# Minibinder substitutions against a Bacillaceae PaaI family thioesterase

A tryptophan on a helix near the N-terminus marks this site on the target, a PaaI family thioesterase from Bacillaceae. Beside the helix lies a β-strand that offers backbone hydrogen bonds to a partner. All structures and binding effects described here were computed, and none was measured in a laboratory.

Target sequence: MVKTTSFDWDHYISELVKDADKTFWGFLGCEMIELSQKQVVISLDVKDHHLNLLHILHGGVHASMLDNAMGLVTMAARPQESTVTTNLNIHFMSQIKKQHITVYADIIHESKTMLTTQGRIEDEHGKVCTIGTGSFRVIK

Starting binder, 83 residues: MTDEELEARARARAEALAAETAEAAERNGAAGPITITVGRLDGRVGHITARVVIPVPKPDPDDPDDPGEVEEFNIFVFPRRRH

In the starting model, the binder's third strand paired with the target's strand, Phe76 with Leu35 and Phe78 with Ile33. These phenylalanines also reached the target's helix, between them covering Trp9, Ile13 and Val17. The binder's His47, Thr49 and Arg51 surrounded target Asp10, and its Arg13 formed a salt bridge with target Glu34.

Each mutant was made from the running best, initially the starting binder, and compared with it. All substitutions were in the binder.

## T37F and V77P

This mutant was far inferior by the score. Thr37 had only grazed target Asp10, and Val77 target Ile33 and Glu34. No reliable complex was obtained. Proline lacks an amide hydrogen and may have distorted the pairing strand, although T37F could also have contributed.

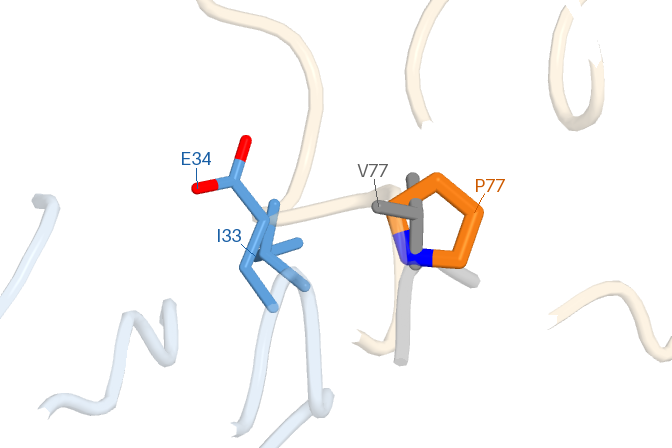
V77P overlaid on the earlier pose near Ile33 and Glu34, with the old side chain gray, the new one orange and target residues blue. Dashes in these pictures mark polar contacts in a single prediction; the text follows the consensus of the predictions, so the two can differ.

## R13Y and I75L

The pair heavily underperformed in silico. Arg13 had paired with target Glu34 and Ile75 had rested on target Ser36, but the mutant could not be placed with confidence. Tyrosine removed a positive charge and leucine a strand-favoring β-branch, either of which may have mattered.

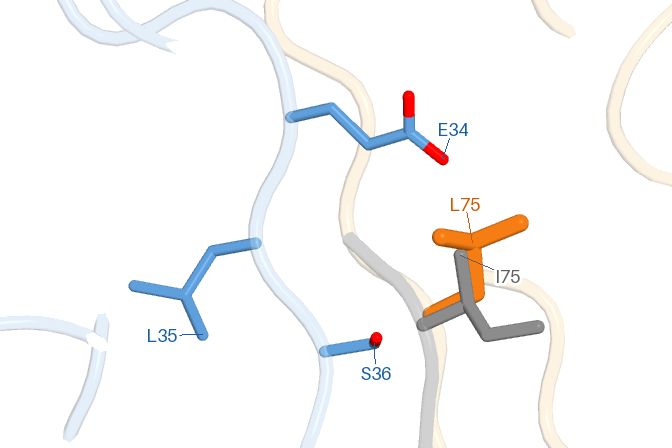
I75L beside target Glu34, Leu35 and Ser36.

## V70L

Predicted binding was essentially unchanged, and the starting binder remained the running best. Like valine, Leu70 lay against target Val2 and made a backbone hydrogen bond to Met1. It added one to Lys3, but a closer fit to this terminal loop apparently counted for little.

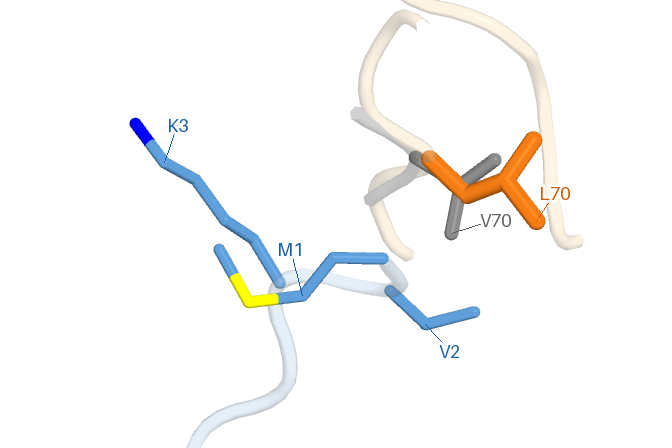
V70L at target Met1, Val2 and Lys3.

## R40P and N74D

The mutant was level with the running best by the score and was not kept. Position 40 had no lasting target contact in either form. Asp74 retained asparagine's contacts with target Trp9 and Gln37 and added a hydrogen bond to Trp9. Binder His47 and Thr49 lost theirs to target Asp10, so gains and losses may have cancelled.

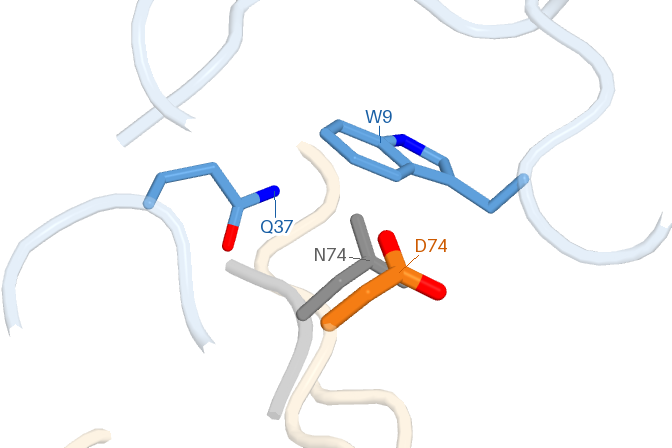
N74D with target Trp9 and Gln37.

## H47F and N74Q

This mutant was predicted to bind more tightly and became the running best. His47 had hydrogen-bonded to target Asp10 and touched Ile13, whereas Phe47 packed against both. The longer Gln74 kept the Trp9 contact and the backbone hydrogen bond to Gln37, and now also leaned on Gln37. Better surface coverage plausibly helped, but the pair did not reveal each substitution's share.

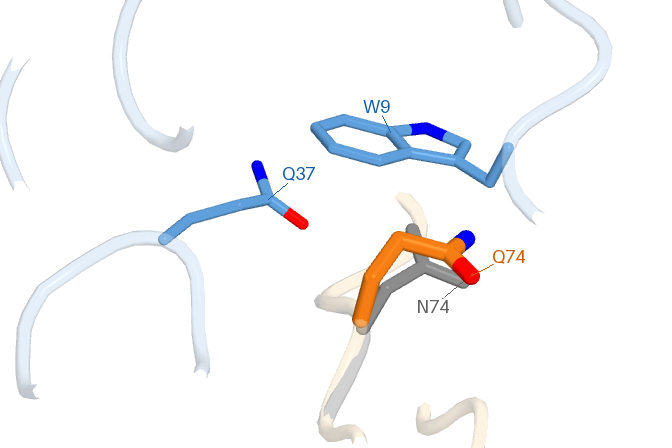
N74Q near target Trp9 and Gln37.

## L17Q and Q74E

Computed binding went down. Glu74 reproduced glutamine's contacts with target Trp9 and Gln37, and position 17 stayed only loosely in touch with target Glu34. Binder Arg13 stopped packing against Glu34. Either the new negative charge or the loss of a hydrophobic helix residue could have been responsible.

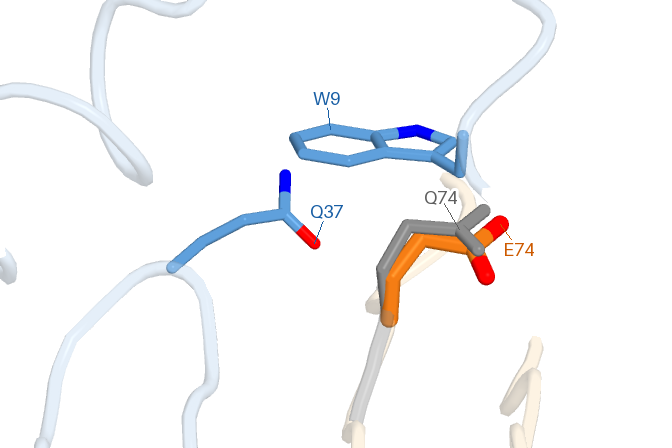
Q74E alongside target Trp9 and Gln37.

## V77Y

This mutant was far inferior by the score. Val77 had sat against target Glu34, and tyrosine left no trustworthy pose to inspect. A large ring may not have fitted here in the pairing strand.

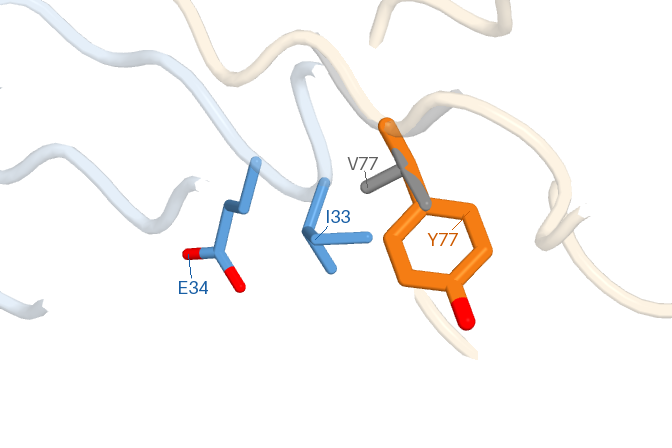
V77Y near target Ile33 and Glu34.

## F47V and F78M

Predicted binding was weaker. Val47 no longer reached target Asp10 or Ile13, and Met78 kept most of phenylalanine's contacts but missed Val17. Binder Thr49 and Arg51 also let go of Asp10. Both substitutions removed a ring from the target's helix, probably leaving it less well covered.

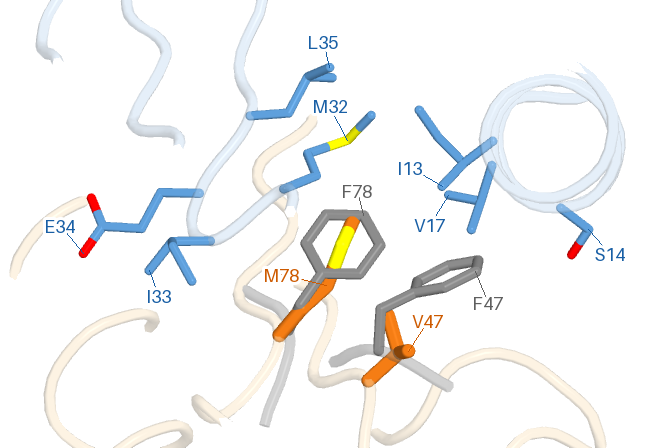
F47V and F78M by target Ile13, Ser14, Val17 and the Met32–Leu35 strand.

## F47T

The mutant underperformed in silico. Like valine, threonine gave up the packing on target Asp10 and Ile13, and binder Thr49 and Arg51 again lost their bonds to Asp10. This single substitution suggested that position 47 needed a side chain large enough to reach the helix.

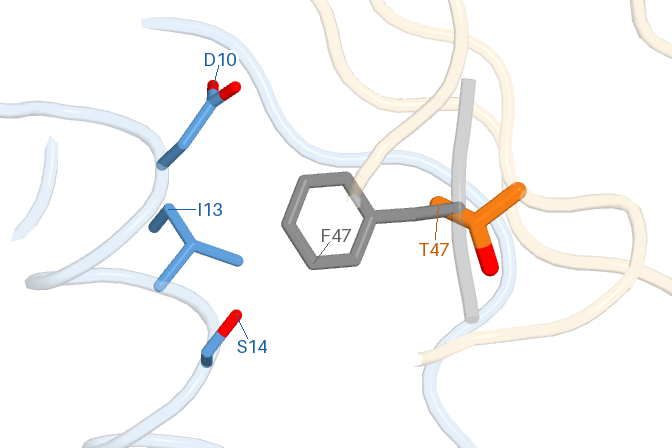
F47T facing target Asp10, Ile13 and Ser14.

## V70Y and F76L

Computed binding fell. Val70 had only brushed the target's N-terminus in the running best, while Tyr70 packed on Met1 and Val2 and made backbone hydrogen bonds there. Leu76 kept phenylalanine's partners, target Trp9, Ile13 and Leu35, but binder Phe78 lost touch with Ile13. Looser packing on the helix may have outweighed the gains at the terminus.

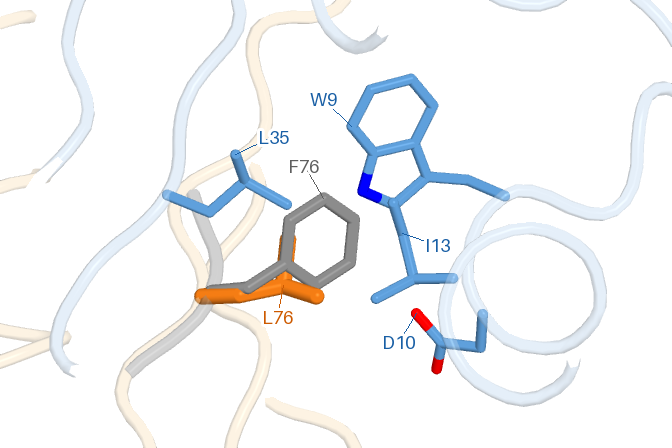
F76L among target Trp9, Asp10, Ile13 and Leu35.

## T49R

Predicted binding was stronger, and T49R joined H47F and N74Q in the running best. Threonine's hydrogen bond to target Asp10 became a salt bridge from Arg49, while binder Arg51 gave up its own. The ion pair had thus moved, and position 49 presumably offered better geometry for meeting the carboxylate.

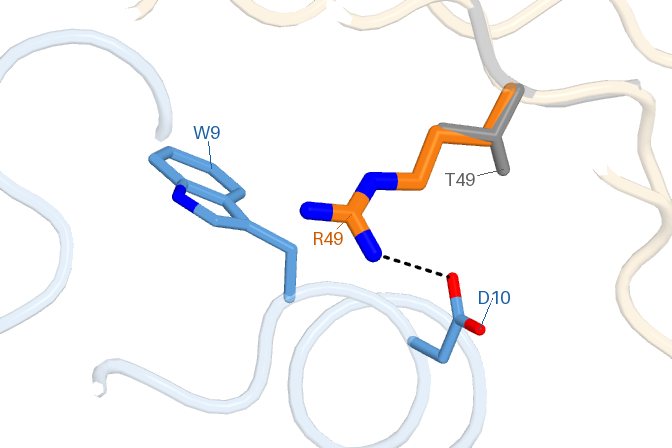
T49R beside target Trp9 and Asp10.

## E71P and E72L

This mutant was predicted to bind much more weakly. Both glutamates had only skimmed the target, near Lys3. Pro71 now touched target Met1, and Leu72 touched Val2 and made a backbone hydrogen bond to Gln37, but binder Phe73 and Gln74 stopped packing on Gln37. Removing negative charge near a lysine, or putting proline in the strand, may explain the drop.

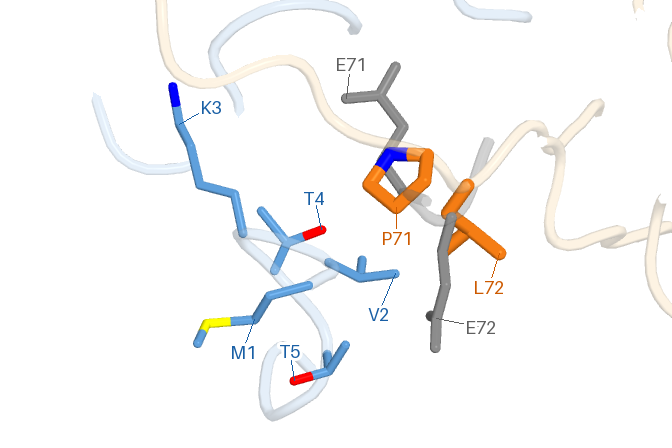
E71P and E72L along target residues Met1 to Thr5.

## F78S

The mutant was inferior by the score. Ser78 preserved the backbone hydrogen bond and packing with target Ile33, but lost Ile13, Val17 and Met32. With the strand pairing intact, the cost most likely came from uncovering this hydrophobic patch.

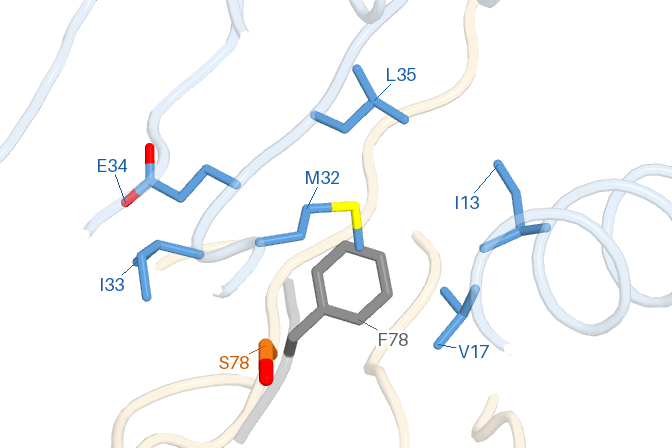
F78S with target Ile13, Val17 and the Met32–Leu35 strand.

## R13Y

Made alone, this substitution lowered computed binding. Arginine's packing and salt bridge with target Glu34 gave way to a hydrogen bond from tyrosine. A neutral donor appeared to be a poorer partner for this acid than a positive charge.

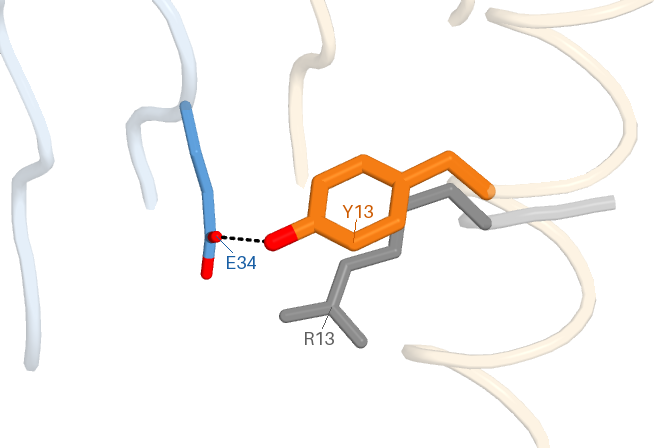
R13Y opposite target Glu34.

## E71D and F78W

The pair underperformed in silico. Asp71 lost glutamate's faint contact with target Lys3. Trp78 still covered target Ile13, Val17 and Met32, trading packing on Ile33 for Glu34 and Leu35, while binder Leu41 left target Ser14. The larger ring may have crowded the site, but its effect could not be separated from that of E71D.

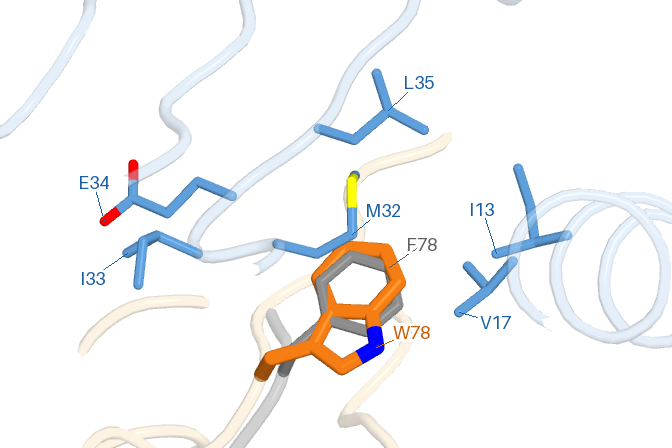
F78W against target Ile13, Val17 and the Met32–Leu35 strand.

## E71N

Predicted binding was weaker. Glu71 had been only marginally in contact with target Lys3, and asparagine made no lasting contact. Nearby, binder Glu69 lost its salt bridge to Lys3. Glu71 may have helped indirectly, with its length and charge together keeping the lysine close.

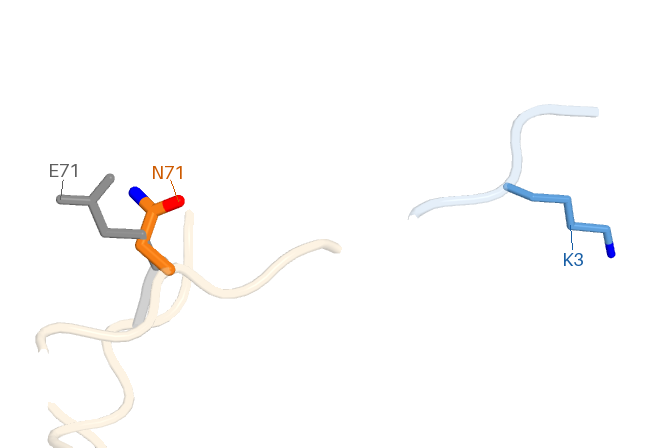
E71N near target Lys3.

## Q74F

Computed binding went down. Phe74 kept the packing on target Trp9 and the backbone hydrogen bond to Gln37, but no longer packed against Gln37. A flexible, neutral amide seemed to suit this partly polar spot better than a rigid ring.

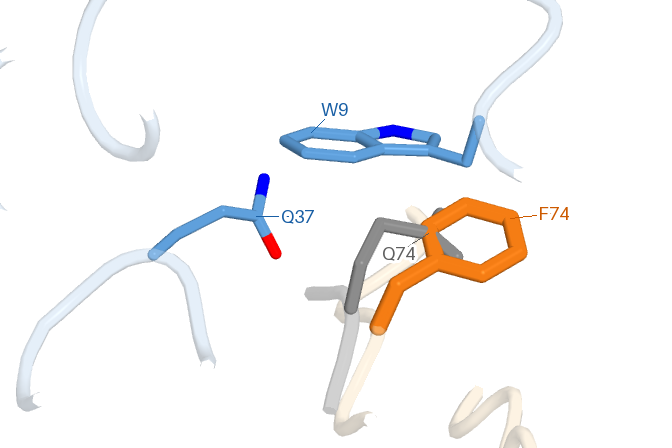
Q74F next to target Trp9 and Gln37.

## V70T and E72L

The mutant was far inferior by the score. In the running best, Val70 had packed on target Val2 and made backbone hydrogen bonds to Met1 and Lys3. Thr70 held none of these, and Leu72 only grazed Gln37. The binder shifted, and its Glu69 lost the salt bridge to Lys3. Both mutants containing E72L fared very poorly, which cast suspicion on it, although it was never tested alone.

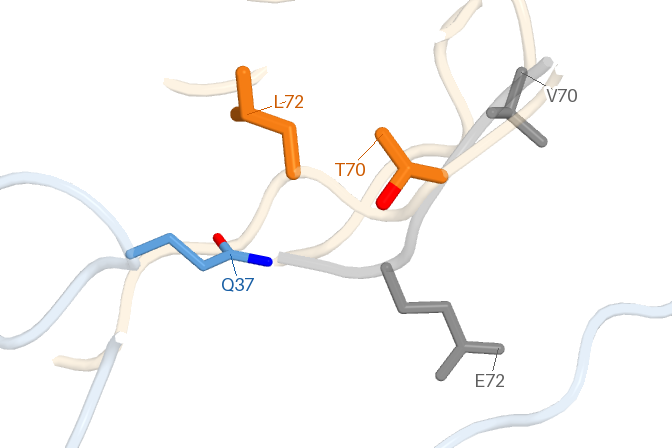
V70T and E72L near target Gln37, with the old binder overlaid on the new pose.

## E71V and F76H

Predicted binding was much weaker. Val71 lost the slight contact with target Lys3. His76 kept the backbone bond to target Leu35 and the packing on Ile13, but exchanged packing on Trp9 for a hydrogen bond to Asp10. A polar ring probably suited this hydrophobic spot poorly, and losing Glu71 may have added to the cost.

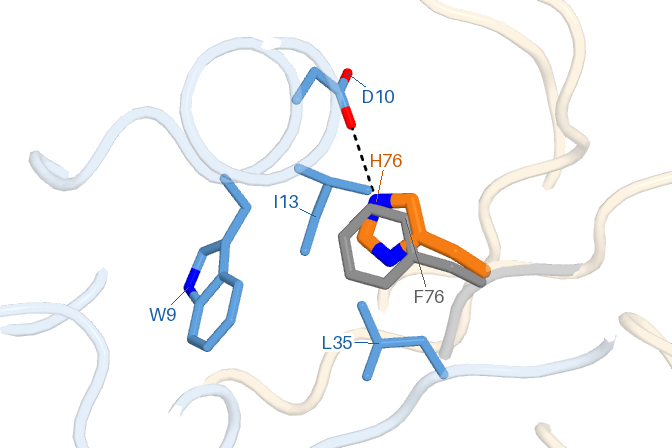
F76H among target Trp9, Asp10, Ile13 and Leu35.

## The best design and what the target favors

The best design carried H47F, T49R and N74Q. It was superior to the starting binder by the score, and its interface was predicted with confidence.

Final binder: MTDEELEARARARAEALAAETAEAAERNGAAGPITITVGRLDGRVGFIRARVVIPVPKPDPDDPDDPGEVEEFQIFVFPRRRH

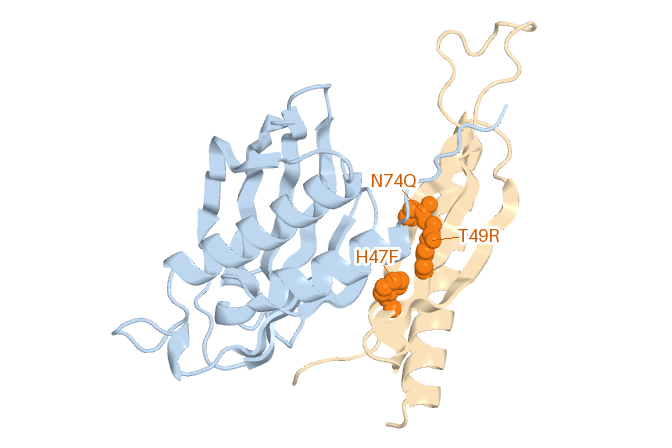
The whole final complex, with the target pale blue, the binder pale orange and side chains that differ from the start as orange spheres.

The predictions favor a binder strand that pairs with the target's backbone at Ile33 and Leu35 while covering the neighboring helix with phenylalanines. Binder Phe78 covered Ile13, Val17 and Met32, Phe76 met Trp9 and Ile13, and Phe47 lay over Asp10 and Ile13. Small replacements at 47 and 78 were unfavorable on their own, while the evidence at 76 came only from paired substitutions.

Around this core, the predictions favor arginine at binder position 49 for target Asp10 and at 13 for Glu34, with glutamine at 74 against Trp9 and Gln37. They also favor keeping the glutamates near target Lys3, particularly Glu71, and valine or leucine at 70 beside Val2.

The changes to avoid are a bulky ring at binder position 77, phenylalanine at 74 and, less certainly, proline in the pairing strand or leucine at 72. Added contacts at the target's N-terminus did not by themselves signal stronger predicted binding.